Student: The target is a probable thymidylate kinase from Methanobrevibacter.

Target sequence: MKFIAIDGLDGSGKDTQIDLLAKYYRNQGKNVVVRSHPCDDNRYGRKSRQALLGTGKINHIKATIYFGLDAIRSVRKYSHDDSIDVLIFSRYVLAVMYLPSVVNTITYKIVCAVLPTSDTMFFLDVSPEESLKRIGSRDEETEMFENIESLTKNREVSKKFTYNWNVVDGDKSIEEISSEIISICKASD

Starting minibinder: MDFEFDFSSEEALIESIREYLKQVLSEEDKKKFFGIAYDVDDEEVFELAERIWASLLYLVLKSSDDPEAKAAAEELMEDEEFREILEKAFSQ

Here is the predicted structure of the unmutated complex.
Amino acid sequence: MKFIAIDGLDGSGKDTQIDLLAKYYRNQGKNVVVRSHPCDDNRYGRKSRQALLGTGKINHIKATIYFGLDAIRSVRKYSHDDSIDVLIFSRYVLAVMYLPSVVNTITYKIVCAVLPTSDTMFFLDVSPEESLKRIGSRDEETEMFENIESLTKNREVSKKFTYNWNVVDGDKSIEEISSEIISICKASD
Amino acid sequence: MDFEFDFSSEEALIESIREYLKQVLSEEDKKKFFGIAYDVDDEEVFELAERIWASLLYLVLKSSDDPEAKAAAEELMEDEEFREILEKAFSQ
């Protein structure tokens, strides 16, 4: 089974890239499972999503705890399923960056030691200005981290965790980003 | 509830977390929590996961010298939902 994670801040276009990547492998006859955390098909994911609608530090913590549990659930249900050729996670171990800074690095080390990682971990690095432009063009519910100040701060915090990931320039066109992701995924096939 | 976390290094904190989990988890709970394929949709597994993560996070934040961490721990106890989870966790 090939394991791929695609992450990025709000407005990075990760959902679009996941759809294109899933289509690429499905067109090859591969069985692809996508888990876009938080997922609505389980209680952990639903509680995380509910917290993302709130504000303040307590809702950040709630969202992250249930997000982590939703991600762990996805690993336990799908990572040992031999019928799956490609498993794609959207929003995965990077969620720890939203925990208080005193614990987020240690939590990341623990999580990466016990949960699967691969050579195909992607971070879509998009400028805060481009993120907001893309968010403003969406007809979707506003999430807790969708403002210029938060996006700027969170982009800087994310570098602490993603320095050894496949960092992709998210300001490029949809087609350029998709081609880069597919190229890297093919090289590890 | 009186468990001390050692913040002198990352390794010391990891070891403190490991010792906490050893103290509060039965062997059956360890299998459910740490990676044997049990039914993650089971209500008892859900409630265990909630209690373990909430209590661990609360205790680590409360024990830290960082004022922001202490404030976060206080906010967790003021939230009705999390307070109920924490009370269950600390009563056994």

Tutor: Every structure here, and every verdict on binding, is computed rather than measured.

Student: Binder V40 touches target R73, R76 and K77; F46 touches target R43, Y44 and K47; L76 meets target I58; and E81 forms salt bridges with target K47 and K62. True or false: relative to the start, V40A+F46L+L76V+E81K would favor predicted binding.

Tutor: False; it is predicted to disfavor binding greatly. No reliable pose emerges. Reduced packing and a positive charge facing lysines could both contribute, but their effects cannot be separated.

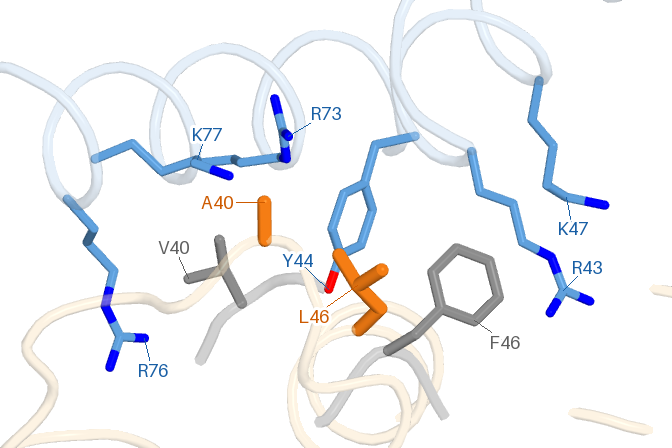
F46L and V40A overlaid on the earlier pose near target Y44 and R73, with old side chains gray, new ones orange and target residues blue. Only one of the repeated predictions is pictured each time, with dashes for its possible hydrogen bonds; some don't hold up in repeat predictions, and the text doesn't count them.

Student: Binder F82, in helix 5, rests against target K62, I65 and Y66. Does F82N gain or lose predicted affinity?

Tutor: It loses a great deal, and the model cannot place the binder confidently. Small, polar asparagine probably cannot cover the nonpolar surface that the ring covers.

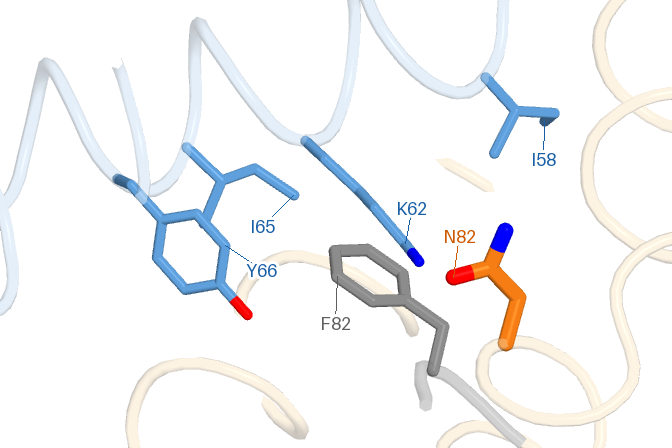
F82N beside target I58, K62, I65 and Y66.

Student: Binder loop residue D66 grazes target V102. Is the D66Y variant predicted to bind more strongly or more weakly?

Tutor: Far more weakly, with no dependable pose. So faint a contact hardly explains that; perhaps aspartate helps shape the loop.

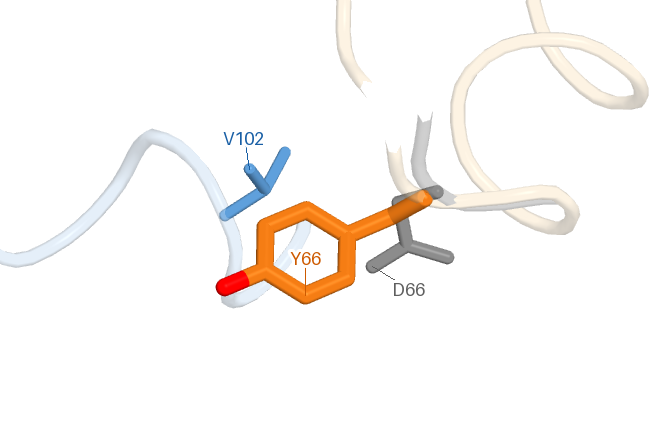
D66Y overlaid on the earlier pose near target V102.

Student: Binder L61, in helix 3, sits against target P100 and V103. Imagine changing only L61F. How would affinity compare?

Tutor: Predicted affinity is much lower, and the placement is uncertain. Both residues are hydrophobic, so the rigid ring may simply fit this spot less well.

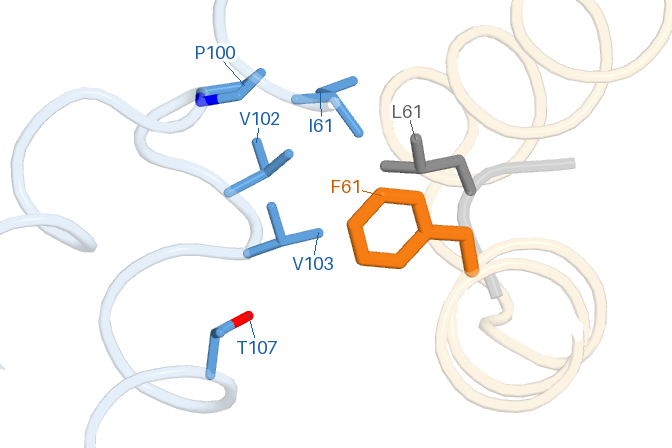
L61F among target I61, P100, V103 and T107.

Student: Binder I14 touches target I106 and I110, while E68 has no steady partner. Binder D79 meets target I58 and pairs with K62, and F82 covers target K62, I65 and Y66. Does I14P+E68Q+D79L+F82L retain, exceed or fall short of the running best's binding?

Tutor: It falls far short in the prediction, without a trustworthy pose. Proline may disrupt helix 1, and leucine at 79 cannot form a salt bridge, but no single substitution can be blamed.

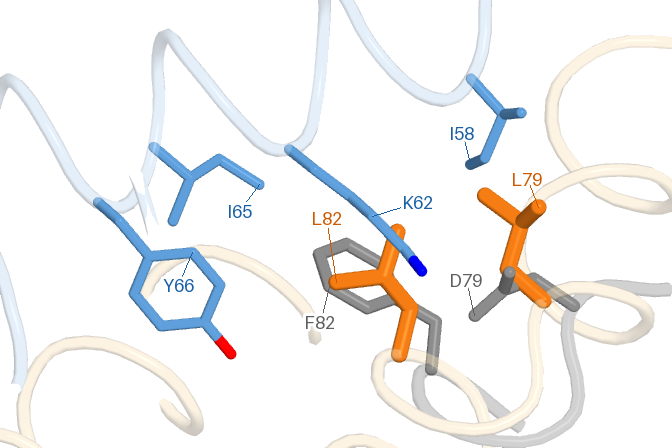
F82L and D79L overlaid on the earlier pose near target I58, K62, I65 and Y66.

Student: Binder loop residue S64 just brushes target V102. True or false: S64W would favor predicted binding.

Tutor: False; modelled binding is far worse. Yet the tryptophan lies against target V102 and V103, and binder L76 reaches target I61. These added contacts do not explain the loss; the loop may tolerate bulk poorly.

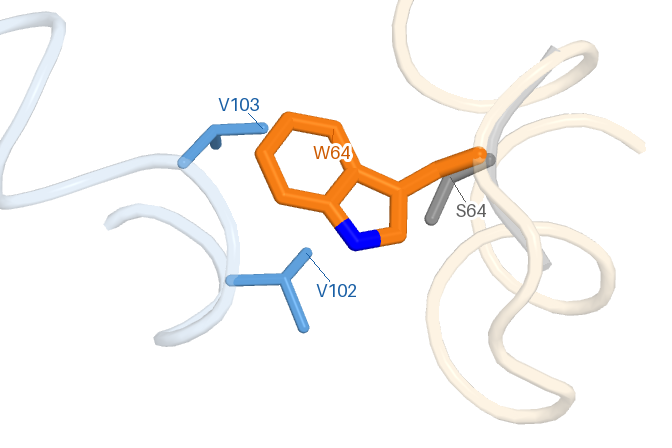
S64W beside target V102 and V103.

Student: Binder R18 has no steady partner, loop residue I36 grazes target R76, and A49 and W53 in helix 3 both touch target L69. Does R18K+I36P+A49L+W53A gain or lose predicted affinity?

Tutor: It gains, becoming the running best, so all four substitutions carry forward. Binder P36 makes a backbone hydrogen bond to target R76, and L49 contacts target Y44 as well as L69. Binder A53 only skims target I65 and L69, and K18 stays unengaged. Proline may steady the loop while leucine fills space beside the tyrosine, though no substitution is tested alone.

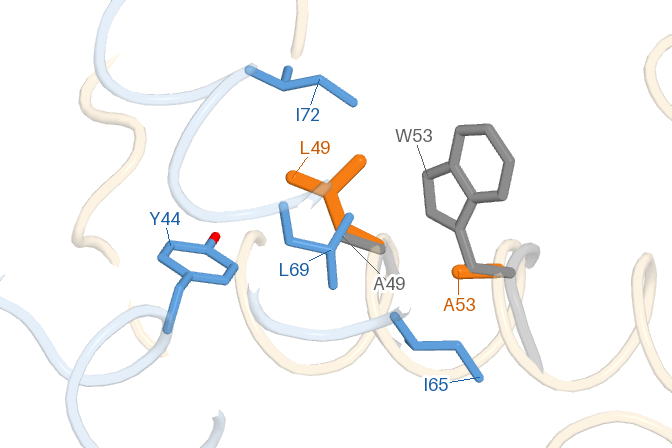
A49L and W53A near target Y44, I65, L69 and I72.

Student: Binder loop residue D79 touches target I58 and forms a salt bridge with target K62. Which describes D79A in the prediction: a stronger binder than the new running best, or a weaker one?

Tutor: A much weaker one. Alanine still touches target I58, but the salt bridge disappears, as does binder G35's backbone hydrogen bond to target R76. Binder A53 settles against target L69 without compensating. The negative charge probably matters here.

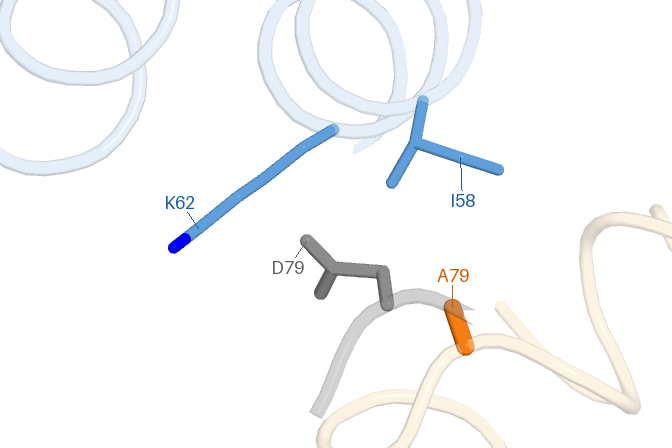
D79A beside target I58 and K62.

Student: Binder E81, in helix 5, pairs with target K47 and K62. Imagine a variant differing only by E81K. How would its affinity compare?

Tutor: It is predicted to be lower. The lysine finds no steady partner, probably because like charges repel. Binder I14 lets go of target I106, and V40 of target K77, although binder F33 gains a backbone hydrogen bond to target R76 and D66 leans on target V102.

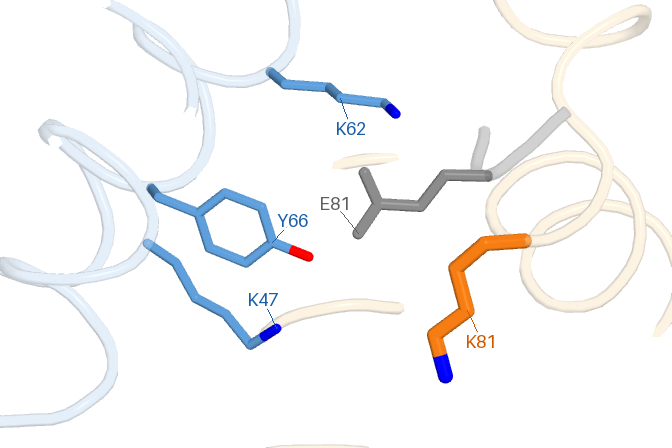
E81K near target K47, K62 and Y66.

Student: Binder F46, in helix 3, spans target R43, Y44 and K47. Does F46V retain, exceed or fall short of the running best's predicted binding?

Tutor: It falls short. Valine reaches only target Y44, and binder L49 loses its own contact with that tyrosine. The short, branched side chain seems too small for this patch.

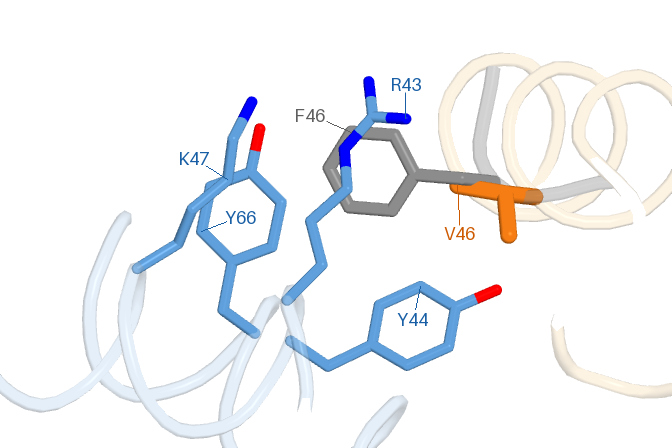
F46V beside target R43, Y44 and K47.

Student: Binder E84, in helix 5, makes no lasting contact with the target. True or false: E84K would favor predicted binding.

Tutor: True, and E84K joins the running best. The lysine has no steady partner either, and binder E68 loses a salt bridge with target K57, so contacts do not explain the gain. An effect on the binder's own helix is one possibility.

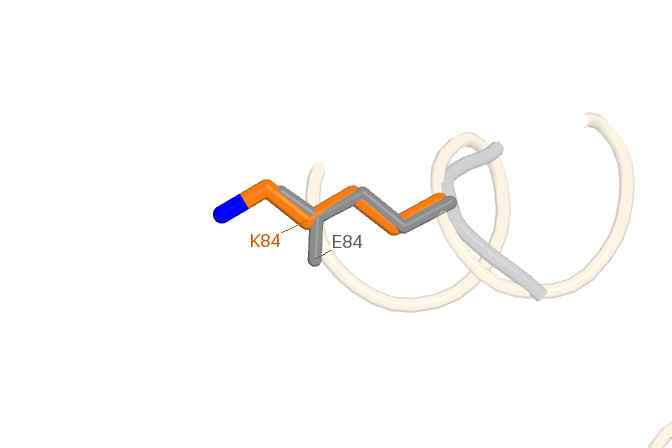
E84K, with no target residue close enough to draw.

Student: Binder Y38 touches target R76; F46 spans target R43, Y44 and K47; L61 meets target P100 and V103; and F82 now covers target K62 and I65. Does Y38W+F46D+L61W+F82M gain or lose predicted affinity?

Tutor: It loses, and the pose shifts. Binder W38 meets target D81, while D46 forms a salt bridge with target R43 and both touches Y44 and makes a backbone hydrogen bond to it. Binder W61 contacts target I61 and V103 and hydrogen-bonds to T107; binder M82 meets target K62 and Y66.

Elsewhere, binder I17, L49 and E50 pick up target I110, R76 and Y44, respectively. However, binder E10 and I14 come off target I106, and I14 also leaves I110. The new contacts may not repay that disturbance to helix 1.

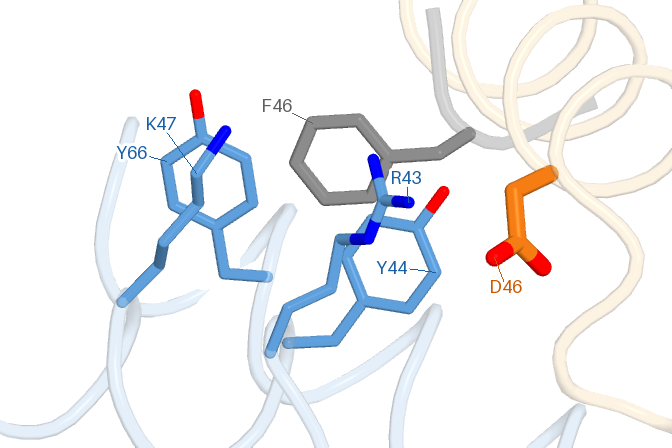
F46D beside target R43, Y44 and K47.

Student: Binder F7 has no steady partner, and E10 touches target I106 and pairs with K109. Binder D41 pairs with target R73 and K77, and E50 hydrogen-bonds to target Y66. Is F7V+E10M+D41G+E50K expected to be a stronger binder or a weaker one?

Tutor: A far weaker one, with no convincing pose. Removing three acidic side chains opposite a positively charged surface is a plausible cause, though their shares are unknown.

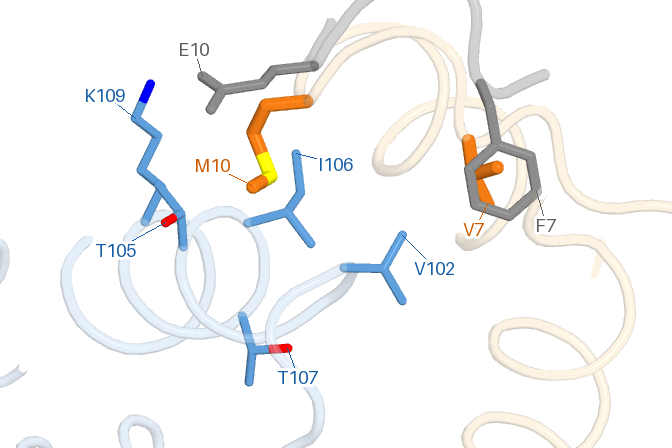
E10M and F7V overlaid on the earlier pose near target V102, I106 and K109.

Student: Binder V40 nestles among target Y44, R73, R76 and K77, with a backbone hydrogen bond to Y44. Binder E50 hydrogen-bonds to target Y66, V60 grazes target V103, and E81 pairs with target K47 and K62. Imagine V40E+E50D+V60Y+E81D. How would affinity compare?

Tutor: Computed affinity is much lower, and the pose is unresolved. The shorter aspartates may miss their partners, or glutamate and tyrosine may fit poorly. Extra negative charge apparently is not enough.

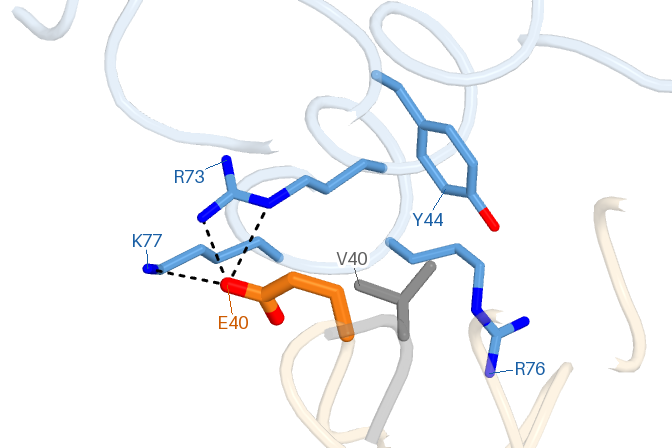
V40E among target Y44, R73, R76 and K77.

Student: Binder A54, in helix 3, has no stable target contact. Does A54I retain, exceed or fall short of the running best's predicted binding?

Tutor: It roughly retains it, and is not carried forward. Isoleucine reaches target I65 while binder L49 loses target L69, so the changes may cancel.

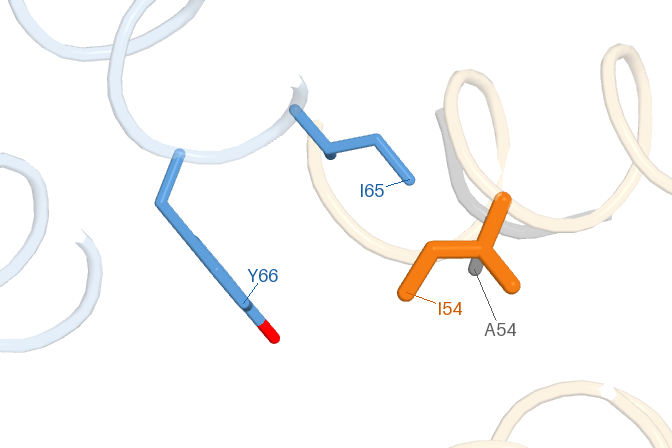
A54I beside target I65 and Y66.

Student: Which design is best overall?

Tutor: The one carrying R18K+I36P+A49L+W53A+E84K. It has a confidently modelled interface and is predicted to bind far better than the start.

Its sequence: MDFEFDFSSEEALIESIKEYLKQVLSEEDKKKFFGPAYDVDDEEVFELLERIAASLLYLVLKSSDDPEAKAAAEELMEDEEFRKILEKAFSQ

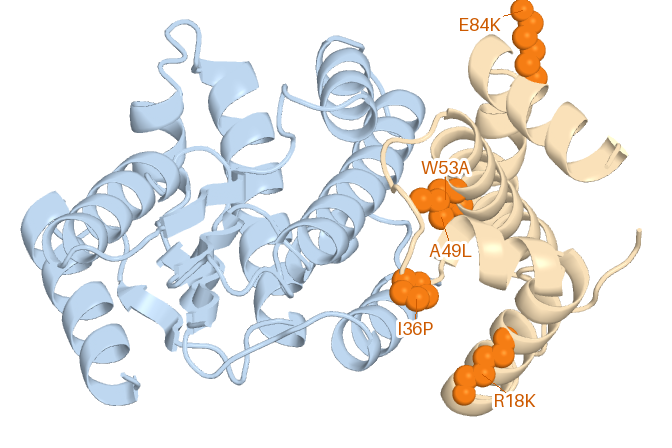
The final complex, with the target pale blue, the binder pale orange and side chains that differ from the start as orange spheres.

Student: What does this target want from a binder?

Tutor: The predictions favor well-placed acidic side chains around a hydrophobic center. Single substitutions support binder D79 and E81, facing target K62 and, for E81, K47. Binder E10, D41 and E43 add modelled salt bridges, and E50 hydrogen-bonds to target Y66.

For packing, they favor phenylalanine at binder positions 46 and 82 and leucine at 61. Aliphatic binder residues L13, I14, V40, L57 and L76 extend that surface, while the backbone at 35 and 36 holds target R76. Binder K18, P36, L49 and A53 are favored as a group, and K84 for reasons the contacts leave open.

They disfavor removing or reversing the paired negative charges, shrinking the phenylalanines, and putting bulky aromatics at binder positions 61, 64 or 66, even when that adds contacts.